# Fitting a nanobody to a mixed hydrophobic and charged surface on YbeY

The site considered here on the endoribonuclease YbeY, from Bacteria candidate phyla, poses a problem of mixed chemistry. A helix and the neighboring strands expose aromatic rings and methionines, with lysines and acidic side chains close by. A binder has to cover the greasy surface without stranding those charges away from water or a partner.

Target sequence: MKVNIFNQSDYASVDKKRINSLIRKVVKGEGFQLANLNIVITDNNYLKKLNKMFFKKNRPTNVISFNMDEVCEIYVSRDKVKDTKDLYYYIIHGLLHIIGYDHRNKEEVKIMENKCLKYLEYIK

Starting nanobody: QVQLQESGGGLVQAGGSLRLSCAASGNISSINNAGWYRQAPGKERELVAGILSTGSTLYADSVKGRFTISRDNAKNTVYLQMNSLKPEDTAVYYCAVLARLRYSTGPYENYWGQGTQVTVSS

Predicted starting complex, target first:
């Protein structure tokens, strides 16, 4: 599994080793196979434009996930990140979407949130 | 001021190939994201192919394996190679890019081309 982290924002506190460890923990915990993952740290303006270009819909501006067969990508906005815990939460959230989780109803929301919090405990 | 010029459209027989080009002119630093869209008469515009800032590509299921998007940032140009064309591929094809003006500290902006007609005859 190869993980690449691209920072196209002014957010300085990117611990690539910790992010990689978190991703490996989630993938192993879910029994998911993932060959290539790109994580892009960006801002709300960029995500809004990306949503408009590729999805035609208003989507939450904190995270966008692309599942493209051989590679997956997670775009995370730094604008709502108060500390590194928020960044990790959005990465986990985006990764769970790639794995197949959703939040279309109250039960799915609870499952999604519980898994995000579970994996977030791995990183202090 | 940024202008997009599509080229390479036209009439082609089923099974044939066309290569669309989208050249961005004006004072842009580079193309960050790009996409090709198409709109057939009476239908909504749909994304056909996209290329992300990372270089990763994505395709509509209807064209996967037949179409290839690529980007040449030295020329500020996006390409769509269309092979094994079918009558249902007939549409106006639009290029869209997400780009920033050279030397600008402002946000990236979306730009759209005027469209180029592709007609695939049986």
């Amino acid at each position: 599994m190869k993980v690449n982290i691209f920072n196209q924002s002014d957010y300085a506190s990117v611990d690539k080793k910790r992010i990689n460890s978190l991703i490996r923990k989630v993938v192993k915990g879910e029994g998911f196979q993932l060959a290539n993952l790109n994580i892009v740290i960006t801002d709300n303006n960029y995500l809004k434009k990306l949503n408009k270009m590729f999805f035609k819909k208003n989507r939450p501006t904190n995270v966008i996930s692309f599942n493209m067969d051989e590679v997956c990508e997670i775009y995370v906005s730094r604008d709502k990140v108060k500390d590194t815990k928020d960044l990790y939460y959005y990465i986990i959230h985006g990764l769970l979407h790639i794995i197949g989780y959703d939040h279309r109803n109250k039960e799915e929301v609870k499952i999604m949130e519980n898994k995000c919090l579970k994996y977030l405990e791995y990183i202090k | 001021q940024v202008q997009l010029q599509e080229s390479g459209g036209g009439l082609v027989q089923a099974g044939g190939s066309l290569r669309l080009s989208c050249a961005a002119s004006g004072n842009i630093s580079s193309i960050n994201n790009a996409g090709w869209y198409r709109q057939a008469p009476g239908k909504e515009r749909e994304l056909v192919a996209g290329i992300l800032s990372t270089g990763s590509t994505l395709y509509a299921d209807s064209v996967k394996g037949r179409f290839t998007i690529s980007r040449d940032n030295a020329k500020n140009t996006v390409y769509l190679q269309m092979n094994s064309l079918k009558p249902e591929d007939t549409a106006v094809y639009y290029c869209a890019v997400l780009a920033r003006l050279r030397y600008s500290t402002g946000p990236y902006e979306n730009y759209w081309g005027q469209g180029t007609q592709v007609t695939v005859s049986s």

Residues are numbered sequentially along each chain, not by an antibody convention. All structures and outcomes here were predicted computationally, and none was tested experimentally.

In the starting model, the binder's CDR2 leucines, L52 and L58, lay against target F54, F66 and M68, while binder T54 and S56 hydrogen-bonded to target E73. CDR1 and CDR3 gathered around Y46 on the target helix, and the framework also contributed. Each variant was built on the current lead, the best design up to that point.

## S56Y/L58Y/L98I/N110D

Predicted affinity was far lower than for the starting design, and the variant could not be placed reliably. In CDR2, tyrosines replaced both the serine bonded to target E73 and a leucine on the hydrophobic patch. Crowding there is plausible, although the CDR3 substitutions at 98 and 110 came at the same time. The starting design remained the current lead.

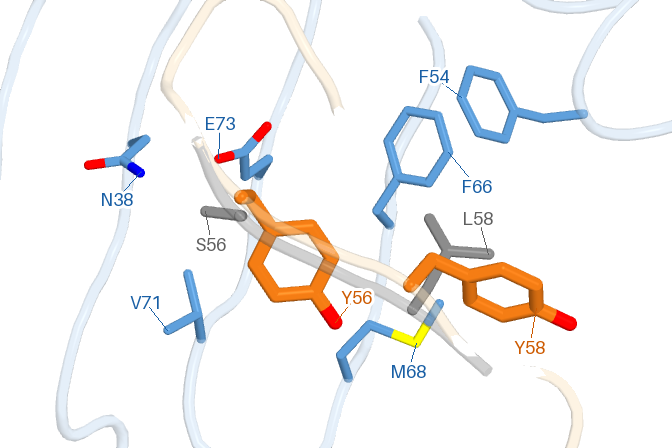
Binder S56Y and L58Y, with old side chains in gray, new ones in orange, and target residues including F54, F66, M68 and E73 in blue. Dashes in these pictures mark polar contacts in a single prediction; the text goes by what most predictions agree on, which may be fewer bonds.

## N32F

The modelled interface improved, and this variant became the current lead. In CDR1, N32 had touched and hydrogen-bonded to target Y46. Phenylalanine gave up the bond but kept the contact, perhaps profiting from ring-against-ring packing. Binder N33 also settled against Y46 and binder S53 gained a bond to target Q8, while the backbone of binder R45 lost its bond to target K56.

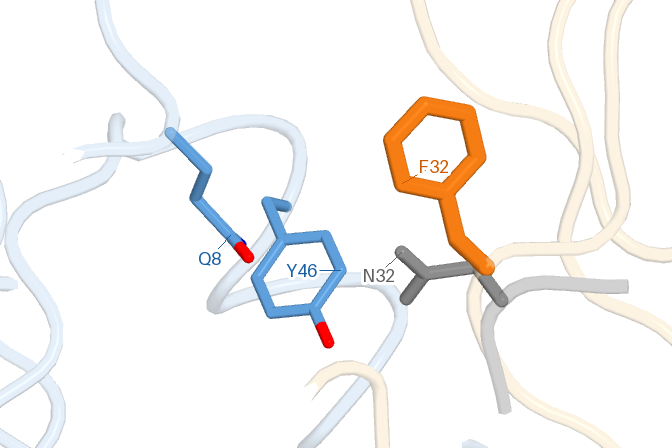
Binder N32F beside target Q8 and Y46.

## I51V/S53A/T54S/L98N

The calculation strongly disfavored this set and gave no dependable complex. Alanine removed the hydroxyl through which binder S53 bonded to target Q8 and Y46. Serine removed a methyl group from T54, which had rested on target F6, and L98N made a hydrophobic contact polar. Any of these could have mattered, whereas I51 had been peripheral.

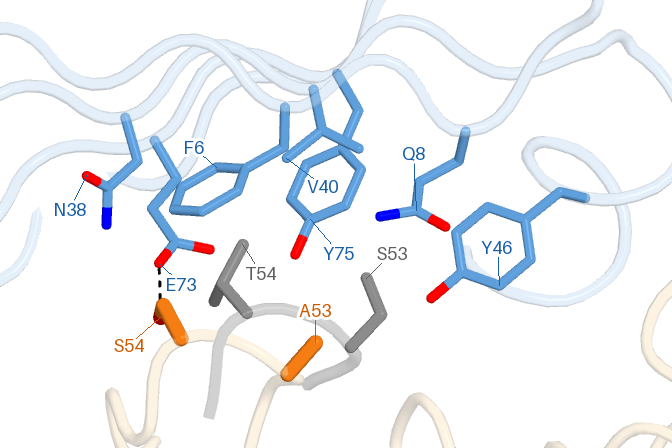
Binder T54S and S53A near target F6, Q8, Y46 and E73.

## S53G

Glycine lowered predicted affinity. This CDR2 position lost its bonds to target Q8 and Y46 and made no lasting contact in their place, and binder N33 stopped packing against Y46. New CDR3 contacts with target K49 and L50 apparently did not compensate. The position probably benefits from a side chain that reaches the target, and glycine may also loosen the loop.

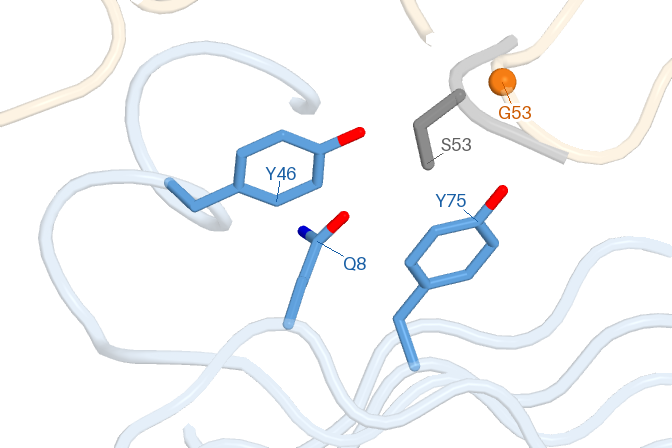
Binder S53G with target Q8, Y46 and Y75.

## T54I

The modelled interface deteriorated sharply. Isoleucine kept threonine's packing with target F6 and E73 and even reached N38 and V40, but it could not hydrogen-bond to E73. Covering a carboxylate without offering it a donor is costly, which is the likely reason that broader contact did not help.

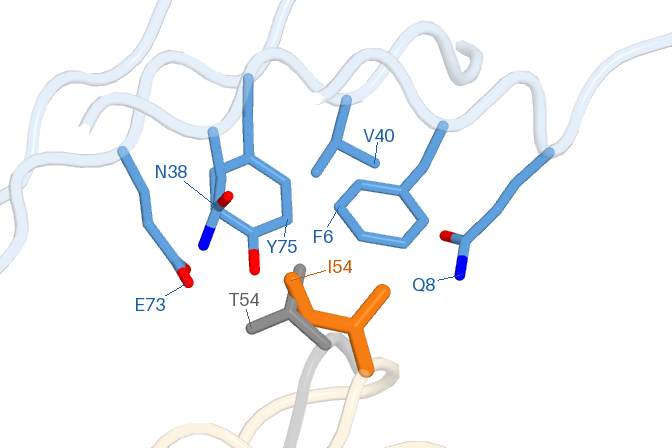
Binder T54I among target F6, N38, V40 and E73.

## T54I/S56N/L58D/L98Q

By the model, this variant was much less likely to bind. Its placement was uncertain, so only the old contacts offer clues. It included T54I, already unfavorable alone, and altered S56, the binder's other donor to target E73. It also put a charge where L58 had met the hydrophobic patch, and an amide where L98 had met the target helix.

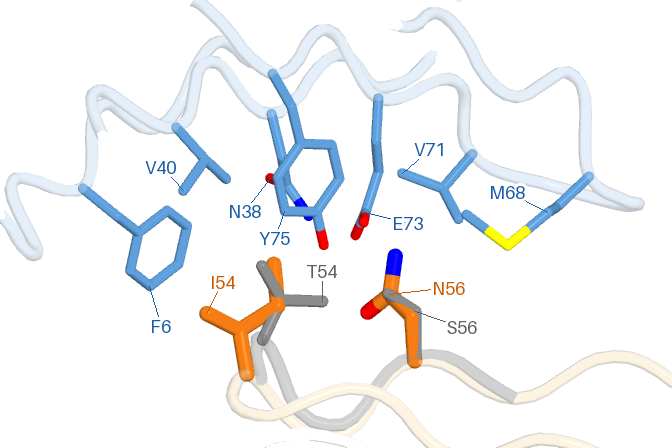
Binder T54I and S56N, overlaid on the current lead's pose, near target F6, M68 and E73.

## I51L/L52A/L58Y/V97E

These substitutions were computed to be highly unfavorable, with no trustworthy binding geometry. Both binder leucines covering target F54, F66 and M68 changed, one shrinking and the other growing, which may have spoiled the fit. V97E also introduced a charge at a position that had grazed target M53.

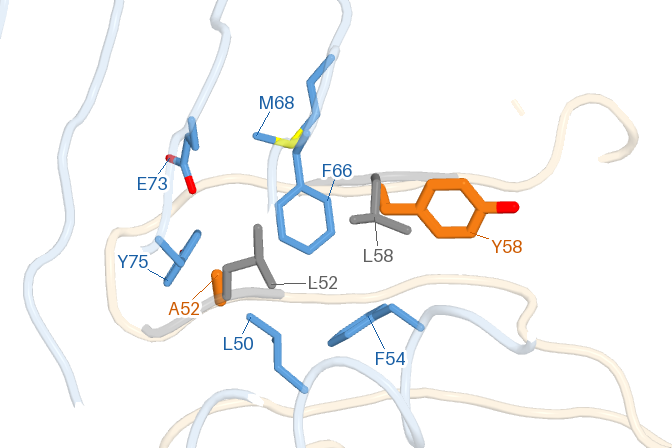
Binder L52A and L58Y, superimposed on the current lead's pose, with target F54, F66 and M68.

## F32I/L52G/L98Y/Y108R

Predicted affinity fell steeply, and the model settled on no clear arrangement. Binder F32, L98 and Y108 had all leaned on target Y46, so much of that ring's surroundings changed at once. Glycine also stripped the side chain of binder L52 from the hydrophobic patch. These effects could not be separated.

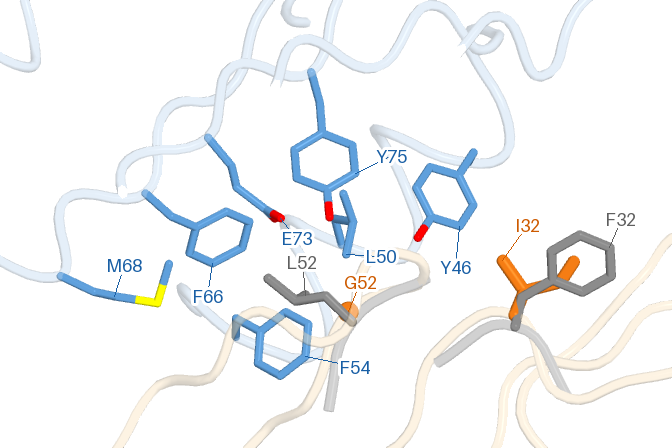
Binder L52G and F32I with target Y46, F54, F66 and M68.

## N33R/V97G/L98K/Y108F

This combination was heavily disfavored by the calculation and could not be positioned with confidence. Binder N33 had bonded to target Y46, and L98 had lain against Y46 and K49. Long cationic replacements may have been crowded there, or repelled by the lysines of the target helix.

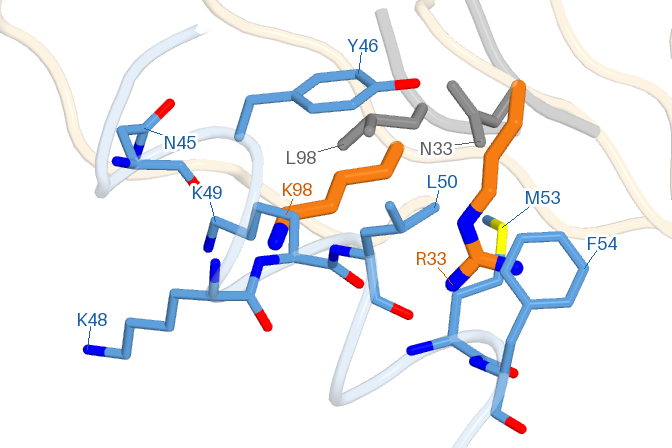
Binder N33R and L98K, laid onto the current lead's pose, near target Y46, K49 and F54.

## T54K

Lysine made predicted affinity much lower. A salt bridge with target E73 might have seemed possible, but no reliable complex emerged. Threonine had fitted against target F6 while bonding to E73 at short range. Together with T54I, this suggests that the position needs a side chain that is both compact and able to donate a hydrogen bond.

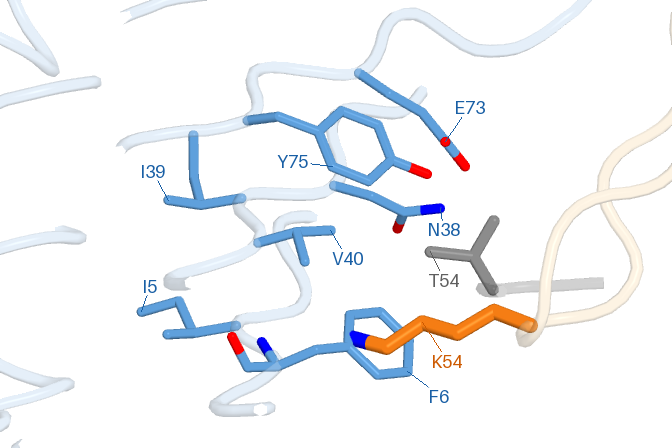
Binder T54K, placed in the current lead's pose, near target F6, N38 and E73.

## F32D/L98I/G106P/N110D

The calculation favored this variant, which became the current lead. Binder N110 had only skimmed the helix, whereas D110 formed salt bridges with target K49 and K52. I98 kept leucine's contacts and added target L50 and M53, D32 traded packing for a hydrogen bond to target Y46, and P106 brushed target N45. Binder Y108 gained a bond to target D43, while binder S53 lost its bond to Y46.

Charge pairing and fuller coverage of the helix are plausible causes, though neither was isolated. L98I and N110D had earlier appeared in a disfavored set, so a group's outcome need not describe each member.

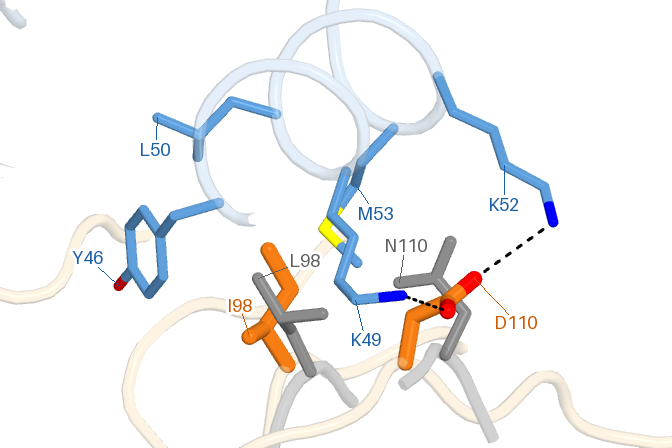
Binder L98I and N110D against target Y46, K49, L50, K52 and M53.

## A34T/S53E/T54Y/P106D

Binding became far less likely by the model, which found no convincing placement. Tyrosine put a large ring where compact binder T54 had bonded to target E73, and S53E brought negative charge into the same neighborhood. Either may have disrupted CDR2. Binder A34 and P106 had made only glancing contacts.

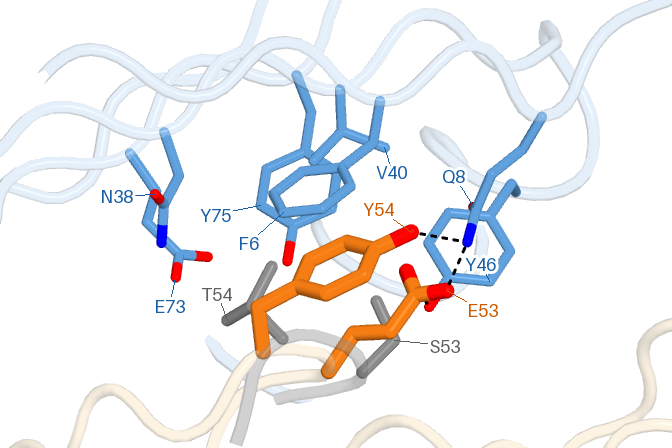
Binder T54Y and S53E near target F6, Q8, E73 and Y75.

## D32S/N33H/G50R/T54S

The modelled interface deteriorated greatly. Binder S32 and H33 lacked their predecessors' hydrogen bonds to target Y46. Binder R50 pressed against target F54 and F66 while binder L52 lost both, as though arginine had displaced it. Binder S54 still bonded to target E73 and added a bond to N38, so keeping that polar link was not sufficient.

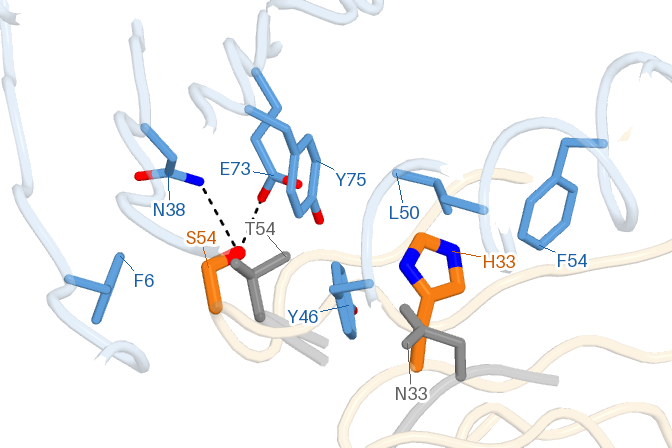
Binder T54S and N33H with target F6, N38, Y46, F54 and E73.

## S53F/S56L/Y108F/D110S

Predicted affinity was far below that of the current lead. Binder F53 spread over target F6, Q8, V40 and Y75, and binder L56 reached target V71, but polar interactions vanished at every substituted position. CDR2 lost the serine bonds to target Q8 and E73, F108 lacked tyrosine's hydrogen bonds, and S110 gave up the salt bridges to target K49 and K52. The added packing apparently could not cover the combined cost.

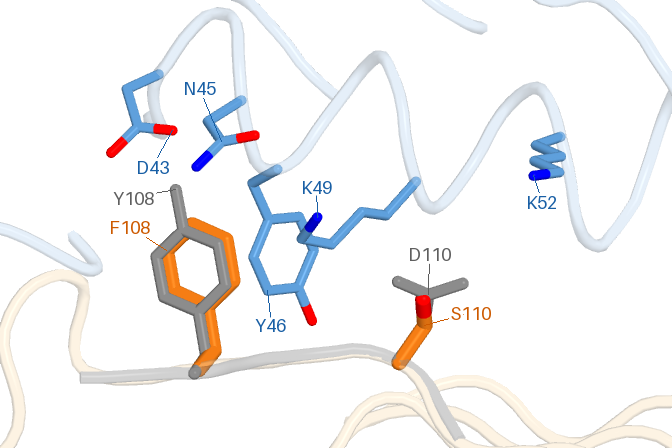
Binder Y108F and D110S beside target D43, N45, Y46, K49 and K52.

## N33A/S53P/R100L/Y108F

This set was computed to be favorable and was carried forward as the current lead. Binder P53 exchanged serine's bond to target Q8 for packing against Y46 and Y75, and may have stiffened CDR2. Binder D32 and P106 also drew against target Y46 and N45, respectively.

The other substitutions reduced contact: A33 scarcely reached target Y46, L100 made no steady contact, and F108 kept only its packing with Y46. The contacts therefore explain the gain only partly, but the lost hydrogen bonds were evidently dispensable in this combination.

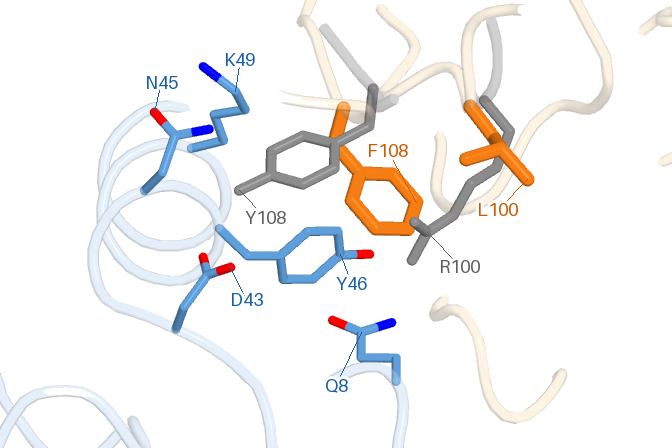
Binder Y108F and R100L with target Q8, D43, N45, Y46 and K49.

## G50A/S56G/I98Y/P106M

The variant was strongly disfavored by the calculation, leaving its contacts undetermined. Binder I98 had nestled among target Y46, K49 and M53, where tyrosine may be too large. S56G also removed a donor to target E73, P106M replaced the proline resting on target N45, and G50A added bulk near target F54.

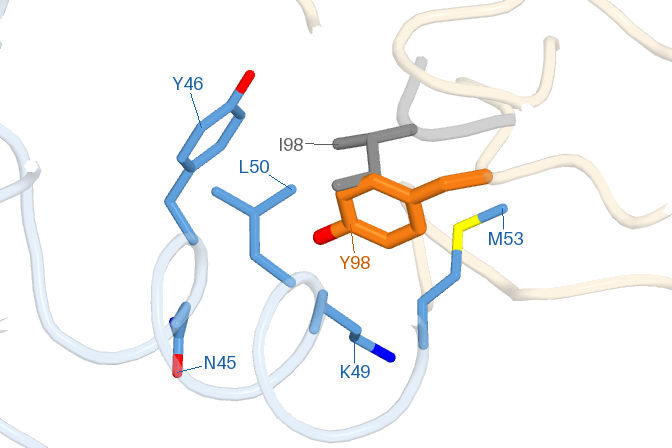
Binder I98Y near target Y46, K49, L50 and M53.

## S56T

Predicted affinity was essentially unchanged, and the current lead kept its serine. Threonine preserved the hydrogen bond to target E73 and the contact with M68, and additionally touched V71. With the hydroxyl retained, an extra methyl group seemed to be tolerated without clear benefit.

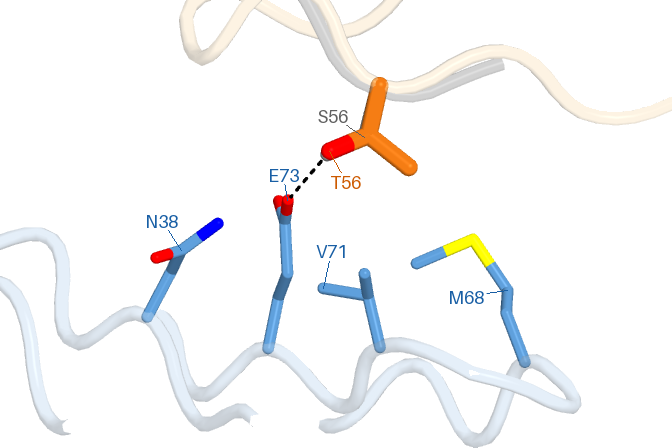
Binder S56T with target N38, M68, V71 and E73.

## A34L/G35N/L52G/T54S

The model judged this variant much less likely to bind and produced no credible complex. As in the earlier sets that shortened binder L52, lost coverage of target F54, F66 and M68 is a reasonable suspect. Larger CDR1 residues near target M53, or the trimmed side chain at binder position 54, could also have contributed.

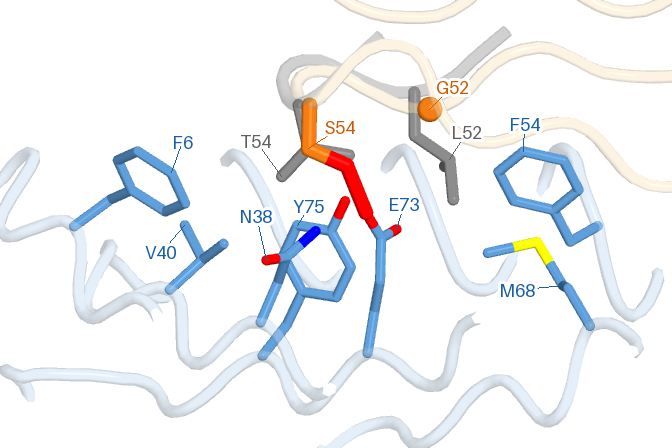
Binder T54S and L52G near target F6, F54, M68 and E73.

## The resulting design

The best design overall was the one produced by N33A/S53P/R100L/Y108F. Relative to the start it carried N32D/N33A/S53P/L98I/R100L/G106P/Y108F/N110D. Its predicted affinity was far higher, and its interface was modelled with confidence.

Final sequence: QVQLQESGGGLVQAGGSLRLSCAASGNISSIDAAGWYRQAPGKERELVAGILPTGSTLYADSVKGRFTISRDNAKNTVYLQMNSLKPEDTAVYYCAVIALLRYSTPPFEDYWGQGTQVTVSS

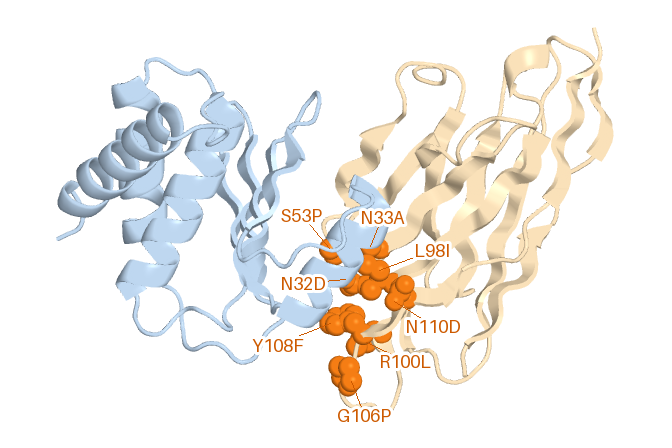
The whole final complex, with the target in pale blue, the binder in pale orange and side chains that differ from the start as orange spheres.

## What this target wants from a binder

The predictions favor keeping leucines at binder positions 52 and 58 over target F54, F66 and M68, although these were only ever changed alongside other positions. The evidence is more direct beside target E73, where small hydroxyl side chains suited the model: threonine at binder 54, and serine or threonine at 56.

Around target Y46, the favored combination was binder D32, P53, I98 and F108, with acidic E109 and D110 meeting the helix lysines. The framework completed the modelled interface, with binder Y37, L47, K64 and W112 engaging target M53, F54, D69 and K52, respectively.

The calculations argue against a purely hydrophobic or long side chain at binder 54 and against glycine at 53. Less directly, they discourage shortening binder L52, placing tyrosine or a charge at 58, and putting polar or bulky residues at 98. Added hydrophobic contact was favored only in designs that kept the hydrogen bonds to target E73.